# Side-chain swaps in a minibinder for integration host factor subunit beta

The target is integration host factor subunit beta from Candidatus Pelagibacterales.

Target sequence: MKRSTLIHDLAIRYKYLNHEQVERMVELAFKHLANALAEDKRIEIRGIGTWHVKTREPRLARNPRTGEKVQVGIKKNIAFRMAKDLKFRINSNTSPAEIDKKIEMMYDNKKK

Starting binder: QNLSGSPGAEEASRILAEASRIFLEKVDKLIRSGSPEGRREARREAREFARMSTRIINEALNQ

In silico complex, binder last:
């Protein structure tokens, strides 16, 4: 799903907002998510997956021009891990009914 | 995790929930078509959503 498609579909659901207002809503929502992740948090959306911050440790790398070792600074990257049920659903070749049954079993095993 | 604690965070949580619902409904419709084409499209939609959302978050984090 592309960003433009998401904004379009949200605009259909929020009938009193124009496209520009919906676009700003989406930008604000993702900004708040990024702020939460900057605090070294994990964000899980049930049925979709988990975003988390990956901090690359400082490392030594060779300058390709001089051969000199230089320290590469710390960098934060966002990594995504798809939820097991979503991954199973999109990769299964079985009937929709069997997919639903197996996903329900996954949730029952995690209910505690 | 909800983004509770401020009016802006509460509204952001609602928008993300609605976006998630829209995405999951599209994927479910494609899978329930029962066709190999529908499943390929569902995988494409999921990869695109993951790539799009991760890119936007990463951009917001670095600005």

Every structure and outcome here is a computational prediction, not a laboratory measurement.

## A to F at position 50, S to V at position 53

Against the starting binder, the first reference, this variant is predicted to destabilize the complex. Binder A50 touches target F80, while F50 also reaches I48, W51, M82 and L86. Binder F23 loses target L86, so the new ring may crowd its neighbors. Position 53 keeps target F30 and W51.

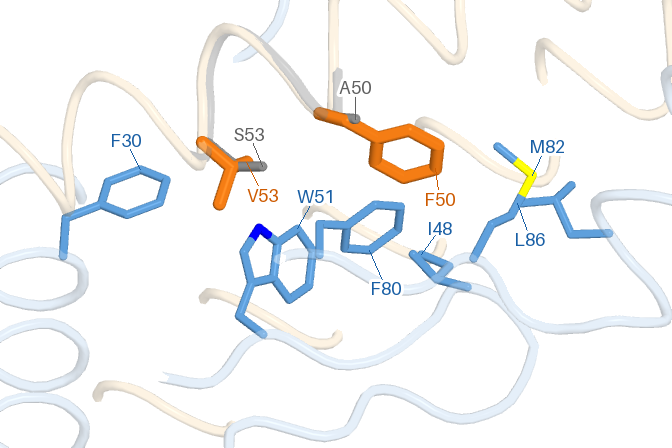
A to F at position 50 and S to V at position 53 near target F30, W51 and F80, with old side chains gray, new ones orange and target residues blue. In every panel, a dashed line is a polar contact in that particular model; the discussion ignores those that don't recur across predictions.

## R to I at position 21, L to A at position 24

Predicted binding is weaker. Binder L24 lies against target G47 and I48, whereas A24 only grazes I48, a plausible loss of hydrophobic cover. Position 21 hardly meets target R13 in either form.

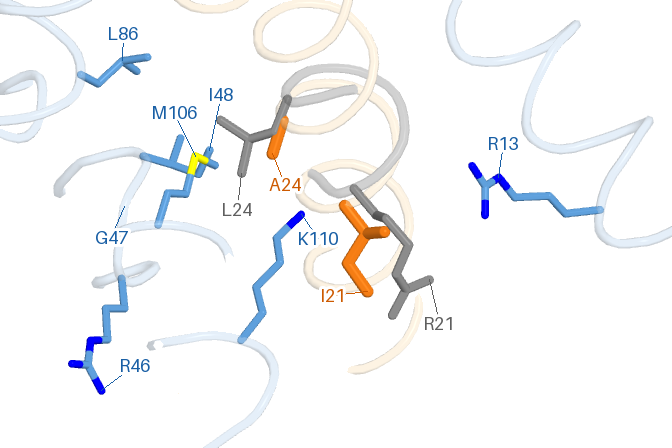
R to I at position 21 and L to A at position 24, with target R13, G47 and I48.

## R to Y at position 39, I to M at position 56

Predicted affinity rises, and this variant becomes the reference. Binder R39 rests against target N93; Y39 spreads across I90, S92, N93, T94 and I99 and hydrogen-bonds to the T94 backbone. The longer, flexible binder M56 keeps target R3 and F30 and adds E27. Either swap could supply the gain.

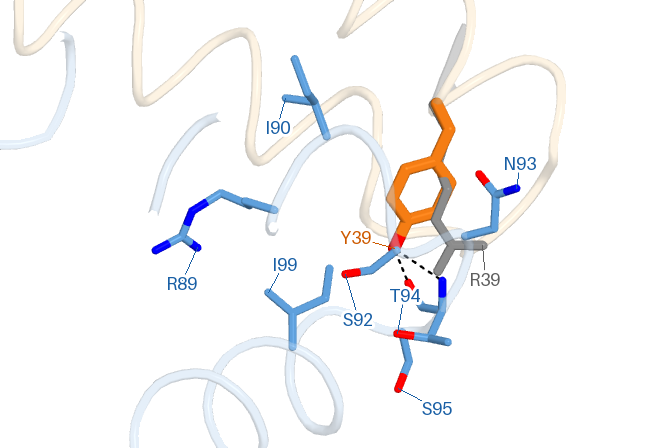
R to Y at position 39, with target I90, N93 and T94.

## S to V at position 53, N to W at position 62

Predicted binding is essentially unchanged, so the reference stays. Binder V53 meets target F30 and W51 as serine does, and position 62 finds no lasting partner. Valine's tolerance here suggests that F50 caused the first variant's loss.

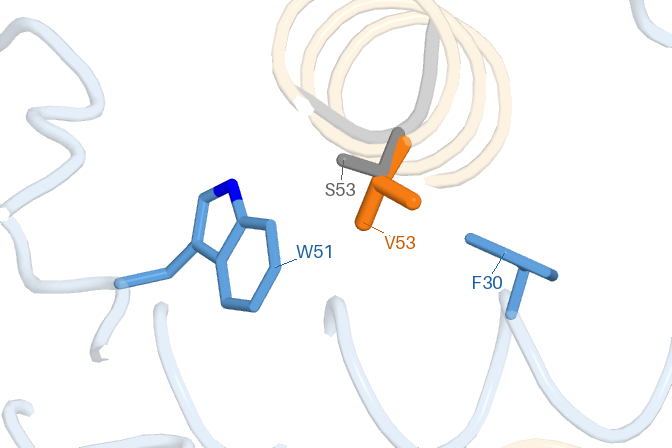
S to V at position 53, with target F30 and W51.

## V to L at position 27, T to F at position 54

These swaps are predicted to be harmful. Binder F54 keeps target I78 and reaches F80, but forfeits threonine's hydrogen bond to W51. Binder A50 also loses target F80, perhaps displaced by the ring. Position 27 remains marginal.

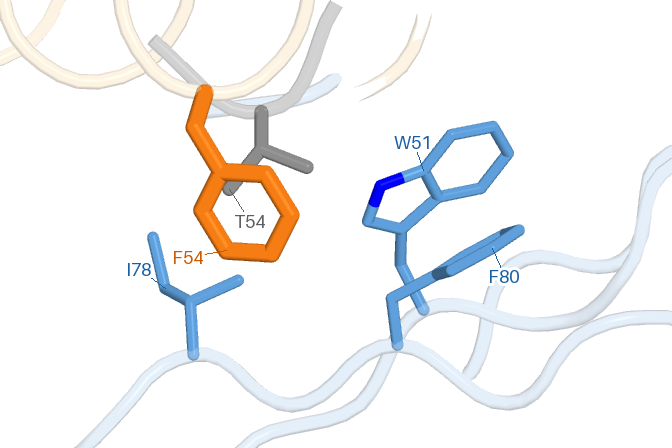
T to F at position 54, with target W51, I78 and F80.

## E to Q at position 18, F to T at position 49

The pair is predicted to be harmless, without improving on the reference. Binder Q18 trades a salt bridge with target R13 for contact with Y14. Binder T49 loses target I48 but hydrogen-bonds to the M1 backbone. Neither lost interaction appears essential.

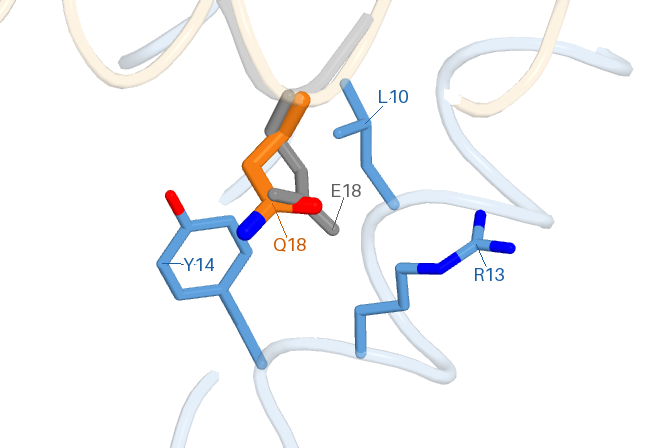
E to Q at position 18, with target L10, R13 and Y14.

## R to L at position 43, A to Y at position 60

Predicted affinity falls sharply. Binder L43 still touches target I90 but cannot make arginine's hydrogen bond to its backbone. Binder Y60 adds contact with target F30 while losing a backbone hydrogen bond to K31. Lost polar anchoring, excess bulk or both could be responsible.

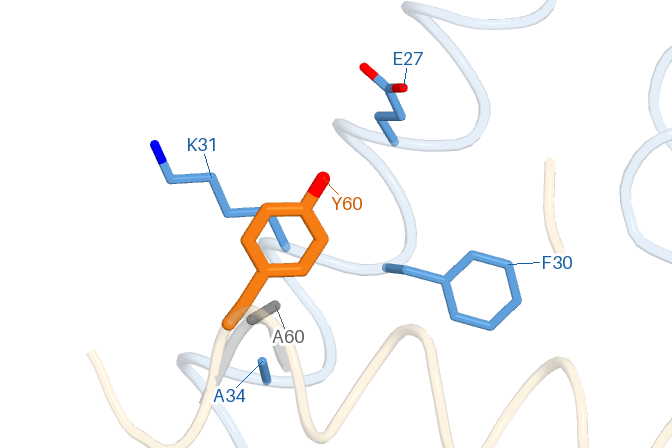
A to Y at position 60, with target F30, K31 and A34.

## E to R at position 18, F to W at position 23

Predicted binding is reduced. Binder R18 puts a positive charge near target R13, where glutamate forms a salt bridge. Since glutamine is tolerated, repulsion is a likelier cost than the missing bridge. Binder W23 keeps target M1, I48 and L86, though its larger ring may fit less well.

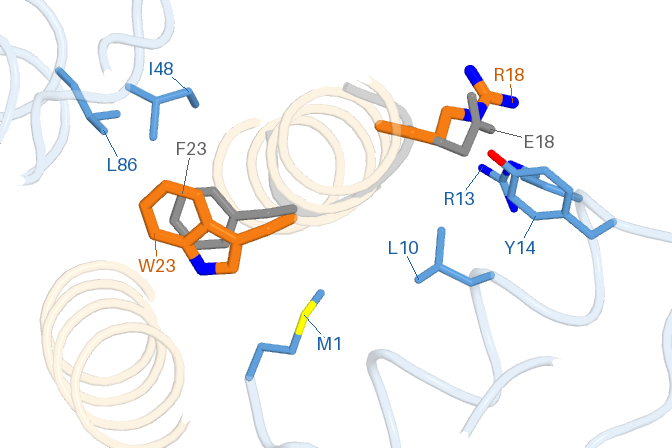
E to R at position 18 and F to W at position 23, with target R13, I48 and L86.

## I to D at position 22, A to I at position 42

This variant is predicted to destabilize the complex severely, and the binder cannot be placed reliably. In the reference, binder I22 lies against target M1, D9, L10 and R13, and binder A42 against target I90. Aspartate might be repelled by D9, and I42 might not fit, but no dependable contacts are available to check.

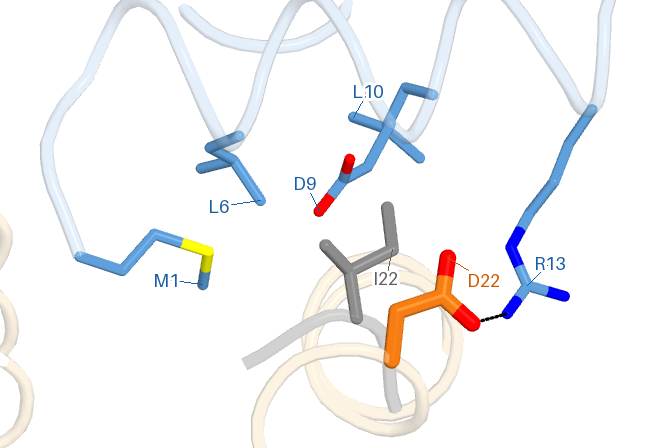
I to D at position 22, with target M1, D9, L10 and R13.

## A to S at position 12, Y to R at position 39

Predicted affinity holds steady, and the reference is retained. Binder S12 keeps target A29 but loses H32. Binder R39 gives up much of tyrosine's coverage while hydrogen-bonding to the backbone of target S92 and T94. This tolerated reversal hints that M56 mattered in the earlier gain.

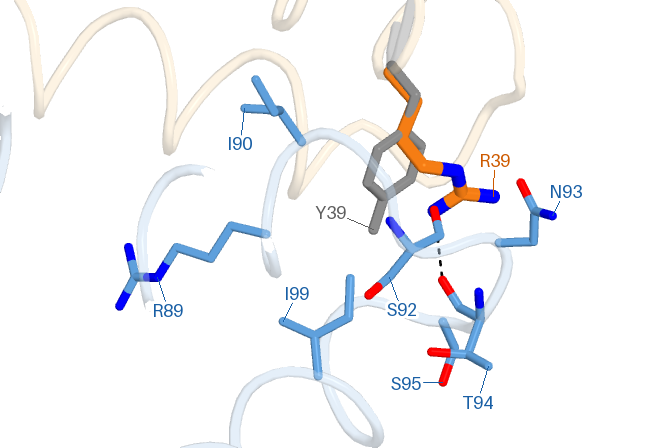
Y to R at position 39, with target S92, N93 and T94.

## Y to V at position 39, A to L at position 42

Predicted binding is far weaker, with no trustworthy arrangement of the chains. Valine lacks the reach and polar group that binder Y39 offers the target loop around T94. Both variants that enlarge binder A42 fare badly, suggesting little room beside target I90, although neither isolates that swap.

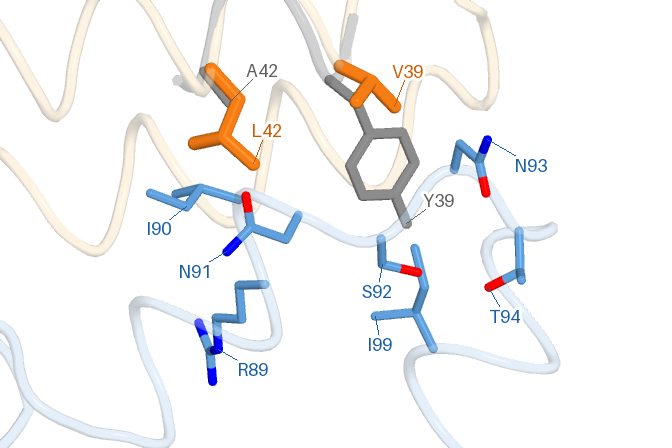
Y to V at position 39 and A to L at position 42, with target I90, N93 and T94.

## E to D at position 18, L to M at position 61

These swaps leave predicted binding about where it was, and neither is kept. Binder D18 exchanges the salt bridge with target R13 for a hydrogen bond to Y14. Binder M61, similar to leucine in size and hydrophobicity, preserves contact with target A34, A38 and I78.

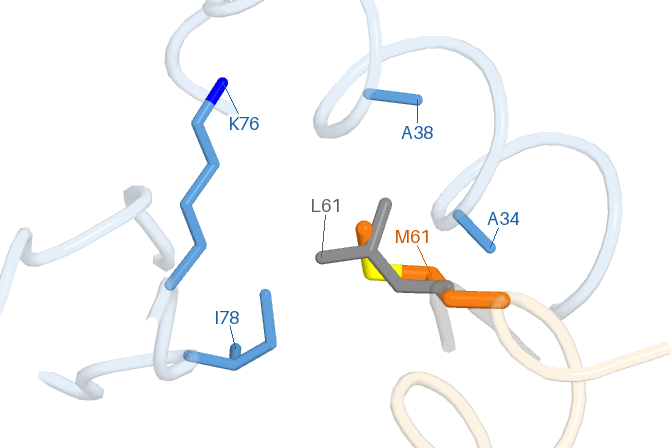
L to M at position 61, with target A34, A38 and I78.

## F to L at position 23, M to I at position 56

The combination is predicted to be harmful. Binder L23 keeps target M1 and I48 but no longer reaches L86, and binder I56 loses target E27. The result fits a preference for methionine's reach at 56, though the lost ring at 23 could equally explain it.

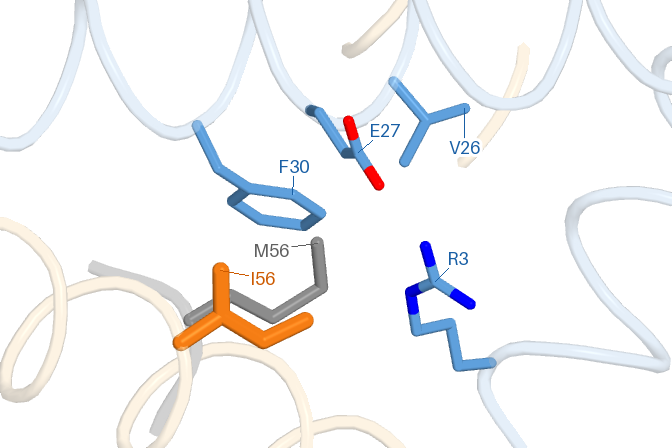
M to I at position 56, with target R3, E27 and F30.

## E to P at position 11, R to M at position 14

Predicted binding is unchanged, leaving the reference in place. Binder P11 loses glutamate's contact with target M25, and position 14 only brushes target Y14 in either form. Both positions appear peripheral.

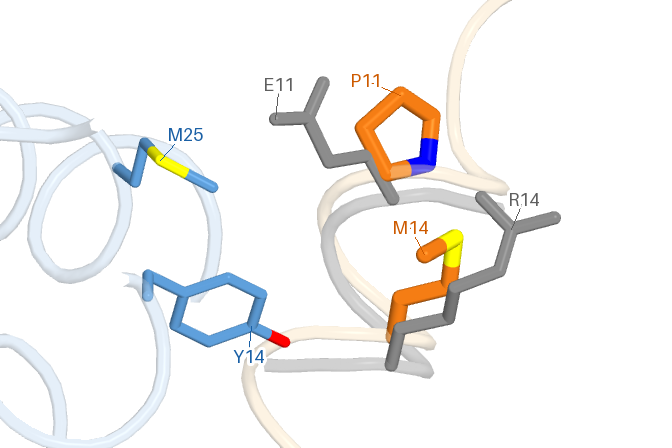
E to P at position 11 and R to M at position 14, with target Y14 and M25.

## K to V at position 26, E to K at position 45

Predicted affinity falls. Binder V26 loses lysine's contact with target M1 and its salt bridge to D9. Binder K45 keeps a backbone-to-backbone hydrogen bond with target M1 but loses the one made by glutamate's side chain. Positive charge may also suit this amino terminus poorly.

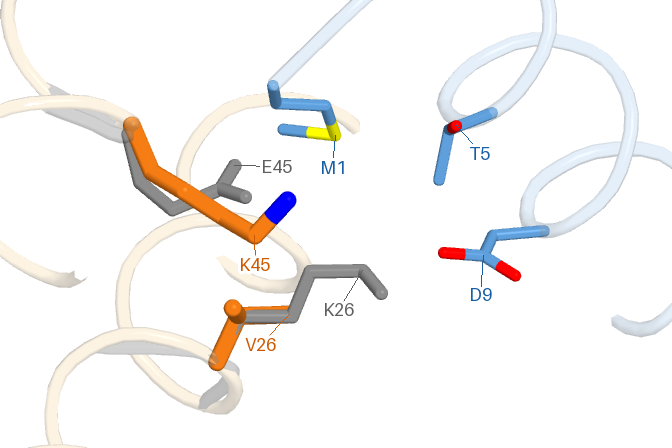
K to V at position 26 and E to K at position 45, with target M1, T5 and D9.

## M to F at position 52, I to L at position 57

This variant is predicted to stabilize the complex and becomes the reference. Binder M52 touches target R3, while F52 also covers M1, K2 and L6. Binder L57 keeps target F30, L33, L37, W51 and I78 but loses A34. The ring's broader coverage is a plausible cause, though leucine's shape may contribute.

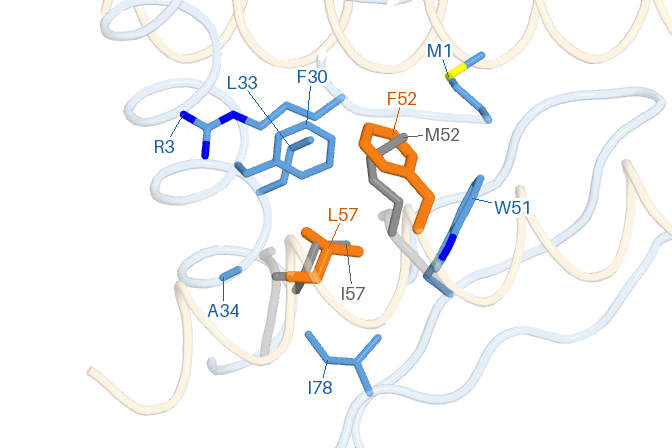
M to F at position 52 and I to L at position 57, with target M1, R3, F30 and W51.

## D to N at position 28, S to T at position 53

Predicted binding is improved, and both swaps enter the reference. Binder N28 replaces a salt bridge to target R89 with a hydrogen bond. Binder T53 retains serine's hydrogen bond to target W51 while adding a methyl group. Binder F49 gains target F80, but the contacts do not clearly explain the improvement.

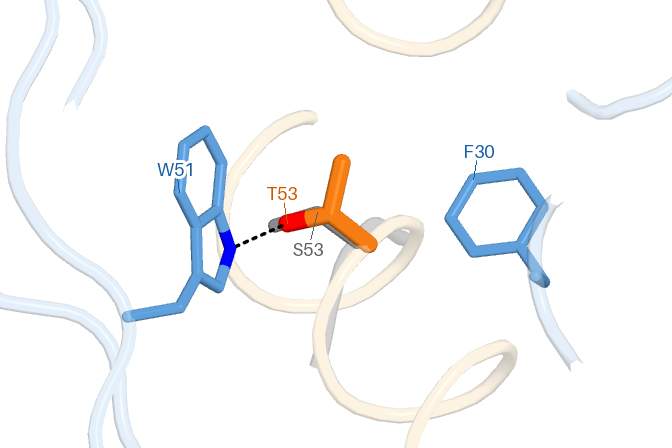
S to T at position 53, with target F30 and W51.

## P to K at position 36, Y to L at position 39

Predicted binding is weaker, and the reference stands. Binder Y39 lies against target I90 and N93 and hydrogen-bonds to S92, whereas L39 merely skims this region. Position 36 stays marginal beside target N93, so the lost tyrosine contacts are the more evident explanation.

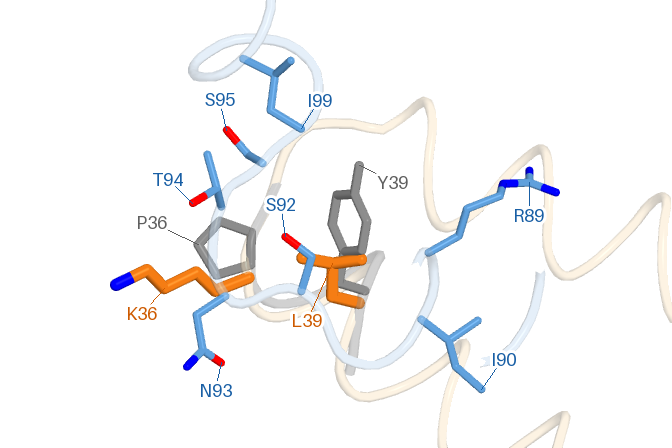
P to K at position 36 and Y to L at position 39, with target I90, S92 and N93.

## The resulting binder

The best design carries N28, Y39, F52, T53, M56 and L57. Its predicted binding is much stronger than the starting binder's, and its interface is modelled with confidence.

Final binder: QNLSGSPGAEEASRILAEASRIFLEKVNKLIRSGSPEGYREARREAREFARFTTRMLNEALNQ

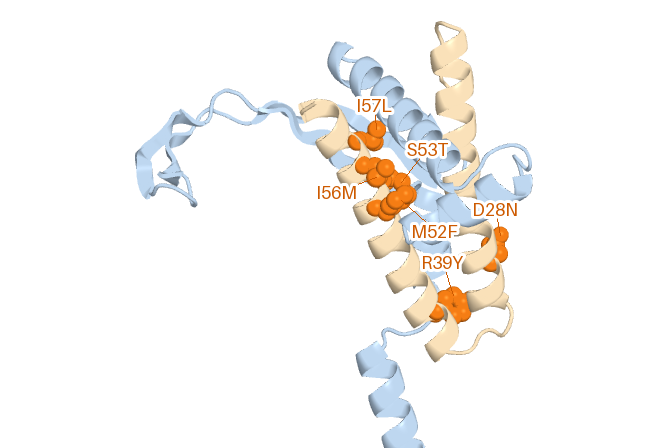
The whole final complex, with the target pale blue, the binder pale orange and side chains that differ from the start as orange spheres.

## What the target favors

The predictions favor hydrophobic side chains of well-matched size. Binder L16 and L57 cover target F30, L33 and W51, while binder F23, L24 and F49 gather around target I48. Binder I22 and F52 meet target M1 and L6, and binder M56 lies against target F30.

Hydrogen bonding is favored alongside this core. Tyrosine or arginine at binder position 39 and arginine at 43 engage the target from I90 to T94. Binder T53 bonds to target W51, and binder N28 to target R89. Positions 11, 14 and 62 appear permissive, and 18 accepts acidic or neutral polar residues.

Because the swaps come in pairs, individual cautions remain inferences. The predictions disfavor enlarging binder A42, A50, T54 or A60, resizing F23, trimming L24, putting aspartate at 22 or arginine at 18, replacing K26 and E45 together, and using aliphatic residues at 39 or 43.